Biochemist: The target is a DUF7660 domain-containing protein from Bacteroidota: MTRKDFIEVVKNLNTDLRKNPDKWENNSLNDYLEAISRYTEEIQAFYDNTNQNINSEIPSWKIFADILKGASIYE

The starting antibody Fv, numbered sequentially along each chain, is: VH: QVQLVQSGAEVKKPGSSVKVSCKASGGTAKVSGPSWVRQAPGQGLEYLGYILEIFGLTNYNEKFKGRVTITADKSTSTAYMELSSLRSEDTAVYYCARLDLGLGPEGLQLDVWGQGTMVTVSS VL: DVVMTQSPLSLPVTLGQPASISCRSSQSLVSVTGVTYLNWFQQRPGQSPRRLIYKASNRASGVPDRFSGSGSGTDFTLKISRVEAEDVGVYYCMQDLALPWTFGQGTKLEIK

Structure prediction before any mutation:
């Protein structure tokens, strides 16, 4: 995943929030930022559960994008 | 309190296709791609595949060699599993079950199951 | 594919007595972060499967404490400390570390 790909992920998340706010668990800024911090702790479980063989201690644009995607629905 | 409700039983001829729906309702209306598992009469459980649309992820058990297609419709909170080129050995109960996204300390992998959809393939 | 082997396949038990079900995997179920991806499911007659145990030893919400899971690596055990009539059904172990996810062949628990 490139830096340009990450920008598109963020743009798509913004569009999705406008179109489907009721599908987001965390649809206020405070809730979303709090969810990002908590889901970052869980992101290794996501990679294990989806069998991706990714070590989340090594940062990448993909990991950041996945955190932002999951934080939309993370409780 | 999330519930998964599946479409009704189907009787199909060999060579045709079947499409089973799985609608999430109750609790928080999240987009959570289900996984799909089947069980032939008197037999064990067999994994078919999953979809996680929010992450752009899909997985299909290679045993089915592209006969399985799993899709989701976020607007209706409904997922679909389609099995093509049906054979008599595809006669089974087909279940959808919730896929865990690492979304809590408990782990939610296959914690909520649909009621099952009986698919009978006979001439 | 990871092969999951259960024993016994049939388990008649007297009410109130303990029961033990073994599951063995063809490879380790421990992830790179030390988490064990082994689950136990119960399927009562005519019902959908119900998750009992996740990550080898954690009881799912609403599961009675008479159920416990143990083991690590490739050898796992589900124990029922005192079997009740409602425990009749088929028990499956399942691994979700590697795709495709695979189940054991099942253990049918019956009251004798």
């Amino acid at each position: 995943m490139t830096r340009k790909d990450f920008i598109e992920v963020v743009k798509n998340l913004n569009t999705d929030l406008r179109k489907n706010p009721d599908k987001w668990e965390n649809n206020s800024l405070n809730d979303y930022l709090e969810a990002i911090s908590r889901y970052t702790e869980e992101i290794q479980a996501f990679y294990d559960n989806t069998n991706q063989n990714i070590n989340s201690e090594i940062p990448s644009w993909k990991i950041f994008a996945d955190i932002l995607k999951g934080a939309s629905i993370y409780e | 309190q999330v519930q998964l409700v599946q479409s009704g039983a189907e009787v199909k001829k060999p060579g045709s296709s079947v499409k089973v729906s799985c609608k999430a309702s109750g609790g928080t209306a999240k987009v959570s791609g289900p996984s799909w598992v089947r069980q032939a009469p008197g037999q064990g459980l067999e994994y078919l595949g999953y979809i996680l649309e929010i992450f752009g992820l899909t997985n299909y058990n290679e045993k089915f060699k592209g006969r399985v297609t799993i899709t989701a419709d976020k607007s209706t909170s409904t997922a679909y599993m389609e099995l093509s080129s049906l054979r008599s050995e595809d006669t089974a109960v087909y279940y959808c079950a919730r896929l865990d996204l690492g979304l809590g300390p408990e782990g939610l992998q296959l914690d909520v199951w649909g009621q099952g959809t009986m698919v009978t393939v006979s001439s | 594919d990871v092969v999951m082997t259960q024993s016994p396949l049939s388990l008649p038990v007297t009410l109130g007595q303990p029961a033990s079900i073994s599951c063995r995997s063809s490879q380790s179920l421990v992830s790179v972060t030390g988490v064990t991806y082994l689950n136990w499911f119960q399927q009562r007659p005519g019902q959908s499967p119900r998750r009992l145990i996740y990550k080898a030893s954690n009881r799912a919400s609403g599961v009675p404490d008479r159920f416990s899971g143990s083991g690590s690596g490739t050898d796992f055990t589900l124990k029922i400390s005192r079997v009740e009539a409602e425990d009749v059904g088929v028990y499956y172990c399942m691994q979700d570390l590697a795709l495709p996810w695979t189940f054991g062949q099942g253990t049918k628990l019956e009251i004798k």

Structural biologist: Every structure and binding effect here is a computed prediction, presumably reasonable but not measured.

Biochemist: With HC and LC marking the binder's heavy and light chains, is HC F55L likely to strengthen binding?

Structural biologist: That CDR-H2 phenylalanine nestles against target F46, D66, K69 and G70. No, predicted binding is far weaker. No reliable pose emerges, but leucine may fill the site poorly.

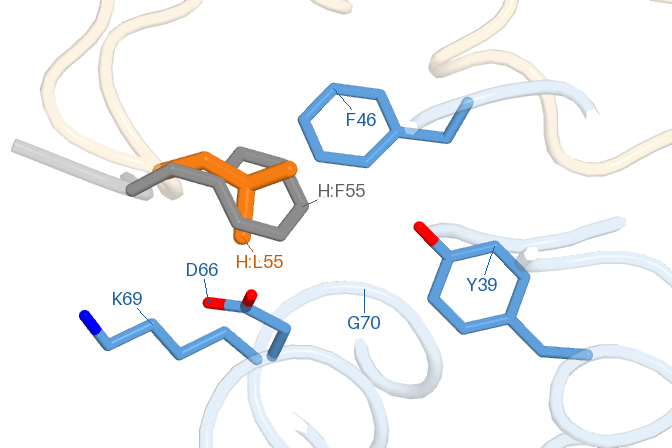
HC F55L, old side chain gray and new orange, with target Y39, F46, D66, K69 and G70 in blue. Throughout, dashed lines are the polar contacts of just the one model drawn; the text follows the consensus of the predictions, so the two can differ.

Biochemist: LC W101 in CDR-L3 hydrogen-bonds to target N51. Your verdict on LC W101Q: tighter, looser or the same?

Structural biologist: About the same, as modelled, so it isn't kept. Glutamine preserves that bond, suggesting the ring is dispensable. The pose shifts: LC V32 reaches target N53 and I54, while HC framework contacts with target D16 and K23 disappear.

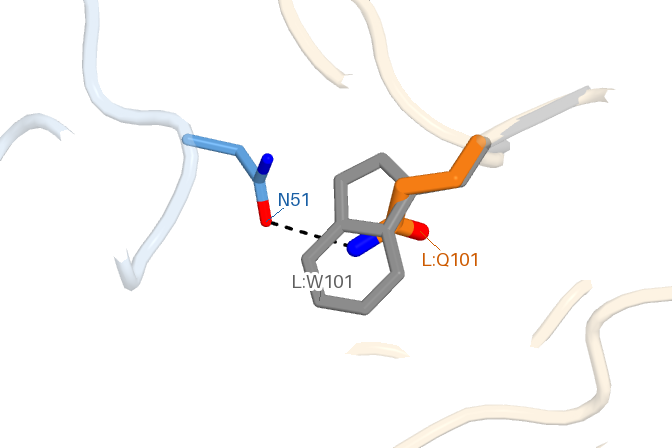
LC W101Q beside target N51, with the old binder overlaid on the new pose.

Biochemist: How does HC A29V/HC Q109L/LC L99W affect the favourability of binding?

Structural biologist: The HC residues graze target K23 and N49 respectively, and LC L99 rests on target N51. Computed favourability goes down. Without a dependable pose, I can't single out a cause.

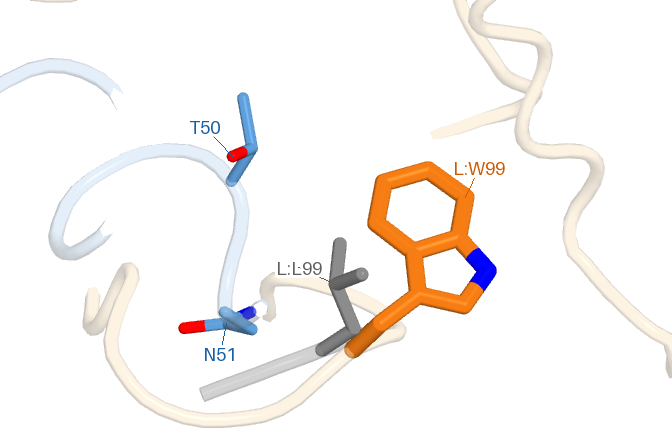
LC L99W beside target T50 and N51.

Biochemist: How would you describe the impact of HC F55Y, back at the ring against target F46 and G70?

Structural biologist: Negative, the prediction says. The pose is uncertain, but this site apparently disfavours even an added hydroxyl.

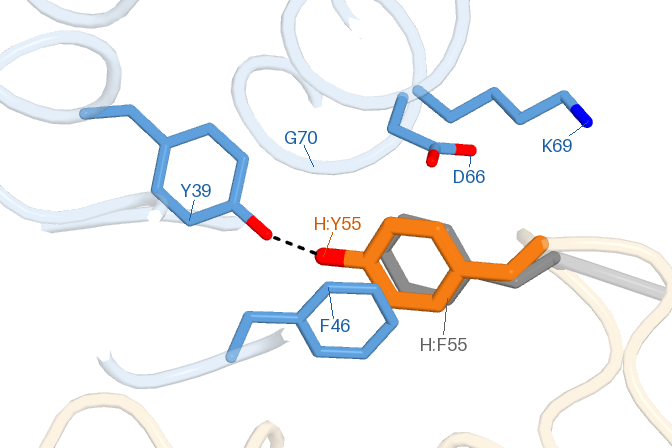
HC F55Y with target Y39, F46, D66, K69 and G70.

Biochemist: Following HC V31T/HC F55N/LC D96N, how does the binder compare with the current lead?

Structural biologist: Besides that ring, this replaces HC V31, which lacks steady contacts, and LC D96, whose backbone bonds to target N51. Predicted binding is far worse, with no trustworthy pose. I suspect the lost ring, though it isn't isolated here.

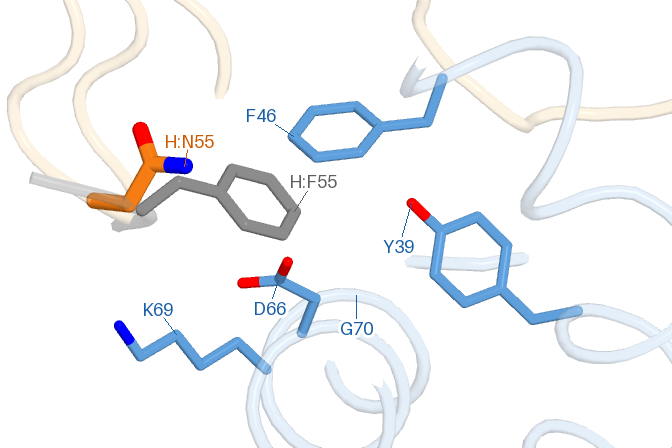
HC F55N with target Y39, F46, D66, K69 and G70.

Biochemist: Evaluate HC A29Y/L101E/G104F against the current lead.

Structural biologist: HC A29 brushes target K23. In CDR-H3, HC L101 lies against target F46 and I73, and HC G104 skims target E42 and Y74. The variant is expected to underperform badly. Its placement is unresolved, but burying glutamate against hydrophobic residues could be costly.

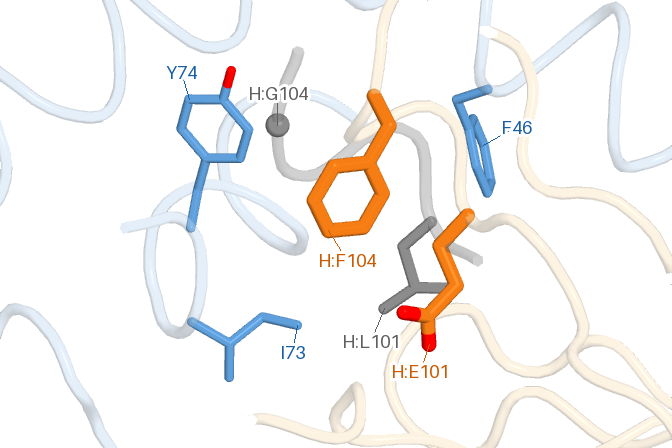
HC L101E/G104F with target F46, I73 and Y74.

Biochemist: HC G102 only grazes target Y39, E42, A45 and Y74. Is HC G102I likely to strengthen binding?

Structural biologist: Yes, that is the prediction, and it becomes the current lead. Isoleucine leans on target T50 and its backbone bonds to target N49, although LC Y37 loses its packing against target D48. Replacing flexible glycine with a branched residue may steady CDR-H3.

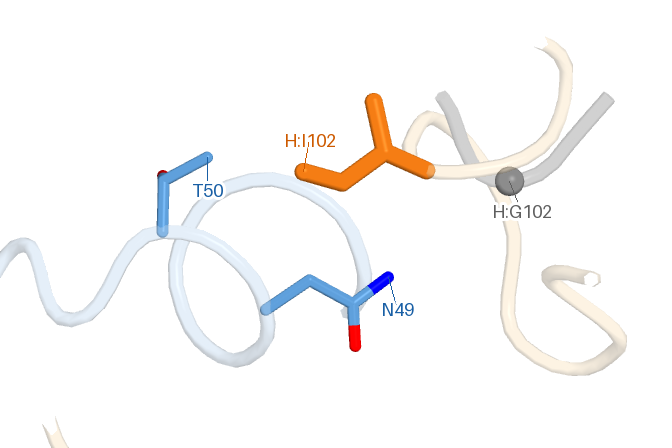
HC G102I with target N49 and T50, the old binder overlaid on the new pose.

Biochemist: Tighter, looser or the same with LC S31N/L97N?

Structural biologist: LC S31 in CDR-L1 now has no stable contact, and the LC L97 backbone bonds to target N51. Tighter, as modelled, so both swaps stay. LC N97 retains that bond, LC N31 brushes target D48, and LC Y37 settles against that aspartate again. Asparagines may suit this polar edge, though neither earns separate credit.

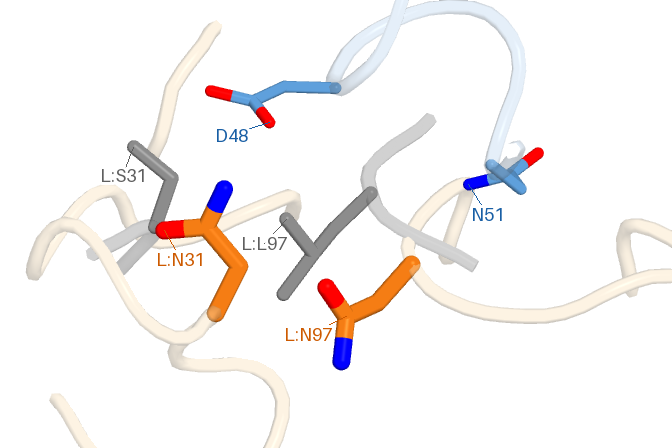
LC S31N/L97N with target D48 and N51.

Biochemist: What happens to binding favourability with HC K30R/L52V?

Structural biologist: HC K30 in CDR-H1 rests on target E25, and HC L52 in CDR-H2 skims target F46 and T50. Predicted favourability falls. Arginine only brushes target I73 and E75, and valine only target F46. Thinner packing here may outweigh contacts gained elsewhere.

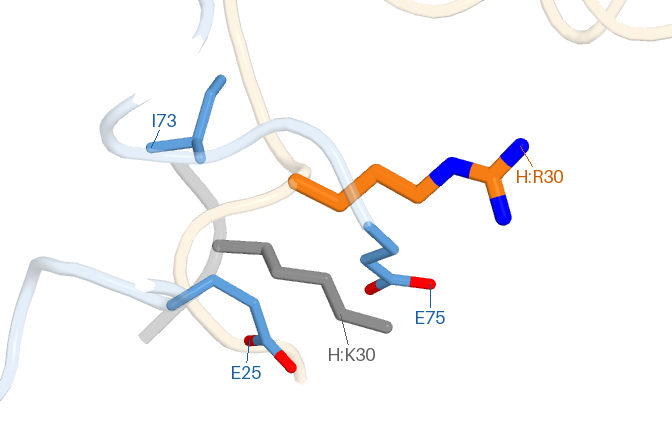
HC K30R with target E25, I73 and E75.

Biochemist: What is the impact of HC L52I/L101G/P105R?

Structural biologist: HC L52 makes those same light contacts, HC L101 now has no steady partner, and HC P105 sits against target E42. Positive, by prediction, and this step gives the current lead. Arginine forms salt bridges with target E41 and E42 and lies against target A45. The glycine backbone bonds to target N49, the HC L103 backbone to target Y39, and isoleucine changes little. Charge pairing plausibly helps, but the swaps come together.

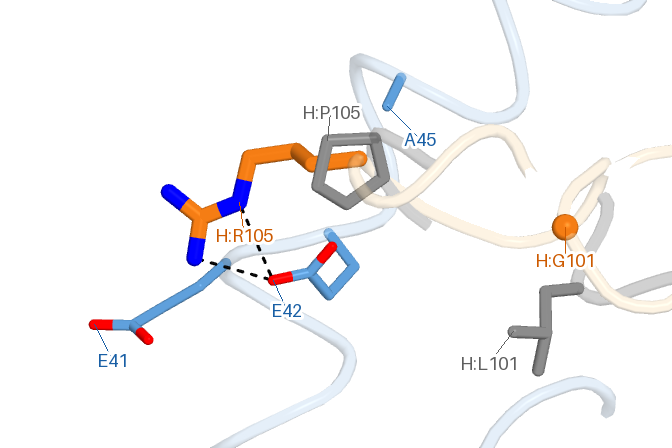
HC L101G/P105R with target E41, E42 and A45.

Biochemist: How does the binder compare following HC F55Y/L57F?

Structural biologist: HC F55 occupies its usual site, now also touching target Y39, and HC L57 covers target F46 and T50. Modelled binding is far worse than the current lead's. Tyrosine adds hydrogen bonds to target Y39, D66 and G70, but HC F57 misses target F46, and the salt bridge to target E41 goes. The new bonds may not repay stripping water from the hydroxyl.

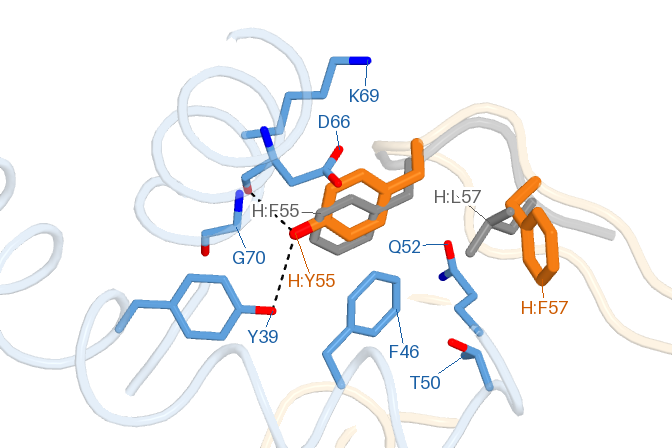
HC F55Y/L57F with target Y39, F46, T50, Q52, D66, K69 and G70.

Biochemist: Evaluate HC L57Y/HC R105I/LC N97Q, which replaces that leucine, the salt-bridging arginine and the asparagine at target N51.

Structural biologist: It is predicted to fall far short of the current lead. Tyrosine bonds to target K62 and D66, and glutamine keeps the backbone bond, but isoleucine finds no steady partner. HC I102 and L103 also lose their backbone bonds, so loosening of CDR-H3 may dominate.

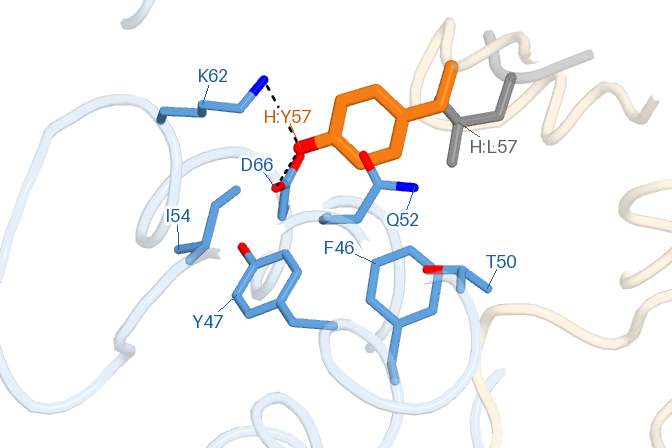
HC L57Y with target F46, T50, Q52, K62 and D66.

Biochemist: Is HC L103F/G104H/R105L likely to strengthen binding?

Structural biologist: HC L103 covers target F46, I73 and Y74, the HC G104 backbone bonds to target N49, and HC R105 pairs with the glutamates. No, expected binding weakens. Phenylalanine keeps the packing and histidine bonds to target E42, but leucine makes only glancing contact. The missing salt bridges are again plausible culprits.

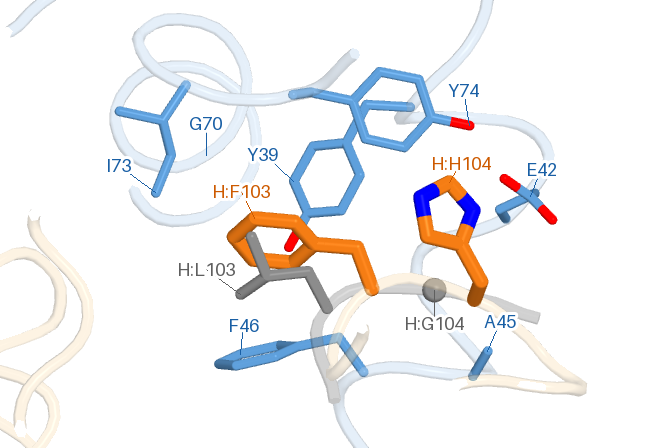
HC L103F/G104H with target Y39, E42, F46, I73 and Y74.

Biochemist: Your verdict on HC L57E/LC T33Y?

Structural biologist: HC L57 lies on target F46 and T50, while LC T33 grazes target D48. Looser, the model says. Tyrosine reaches target Q44, but glutamate merely brushes target Q52, and the salt bridge to target E41 disappears. Losing hydrophobic cover probably contributes.

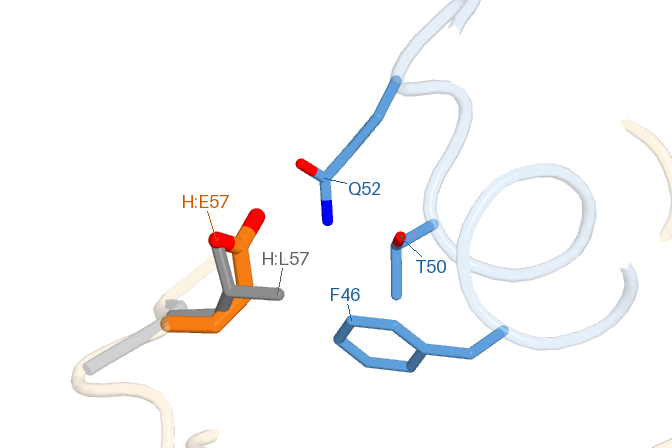
HC L57E with target F46, T50 and Q52.

Biochemist: How does HC F55E, replacing the ring among target Y39, F46, D66, K69 and G70, affect favourability?

Structural biologist: Computed favourability drops sharply. Glutamate hydrogen-bonds to target Y39 but sits close to target D66. Like-charge repulsion probably compounds the loss of the ring.

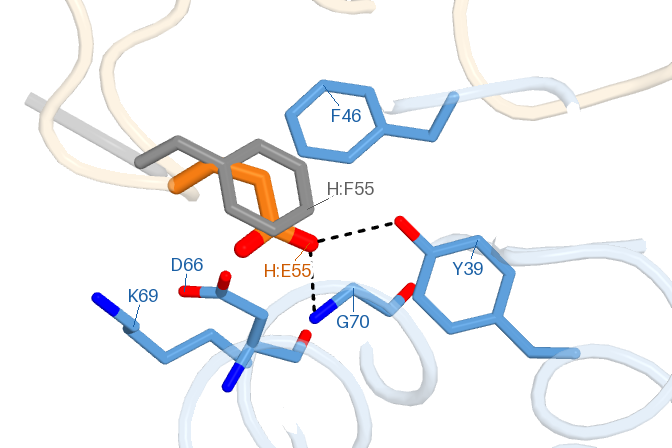
HC F55E with target Y39, F46, D66, K69 and G70.

Biochemist: Which design comes out best?

Structural biologist: The one carrying HC L52I/L101G/G102I/P105R and LC S31N/L97N, predicted to bind far better than the start, with moderate confidence in its interface: VH: QVQLVQSGAEVKKPGSSVKVSCKASGGTAKVSGPSWVRQAPGQGLEYLGYIIEIFGLTNYNEKFKGRVTITADKSTSTAYMELSSLRSEDTAVYYCARLDGILGREGLQLDVWGQGTMVTVSS VL: DVVMTQSPLSLPVTLGQPASISCRSSQSLVNVTGVTYLNWFQQRPGQSPRRLIYKASNRASGVPDRFSGSGSGTDFTLKISRVEAEDVGVYYCMQDNALPWTFGQGTKLEIK

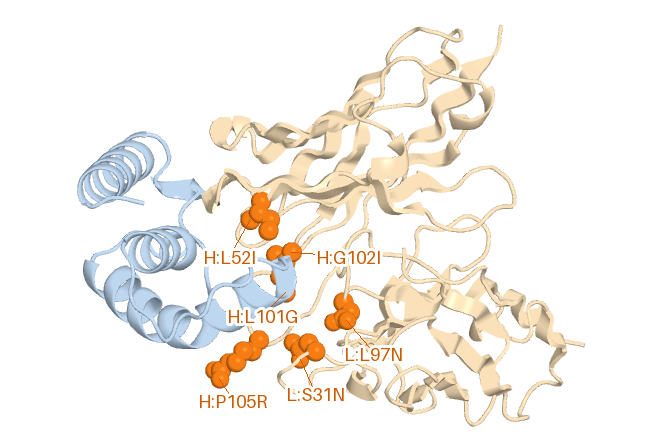
The final complex, target pale blue and binder pale orange, with changed side chains as orange spheres.

Biochemist: So what does this target want from a binder?

Structural biologist: The predictions favour hydrophobic cover around target F46 and I73: phenylalanine at HC 55, supported by HC I54, L57 and L103. They also favour isoleucine at HC 102 against target T50, and a positive side chain at HC 105 facing target E41 and E42, although that position never changes alone. Backbone bonds hold the target's asparagines, from HC G101, I102 and G104 to target N49 and from LC N97 to target N51, so loop shape probably matters there.

They argue against replacing HC F55, even with tyrosine, against acidic residues on the hydrophobic patch, and against trading packing or salt bridges for extra hydrogen bonds.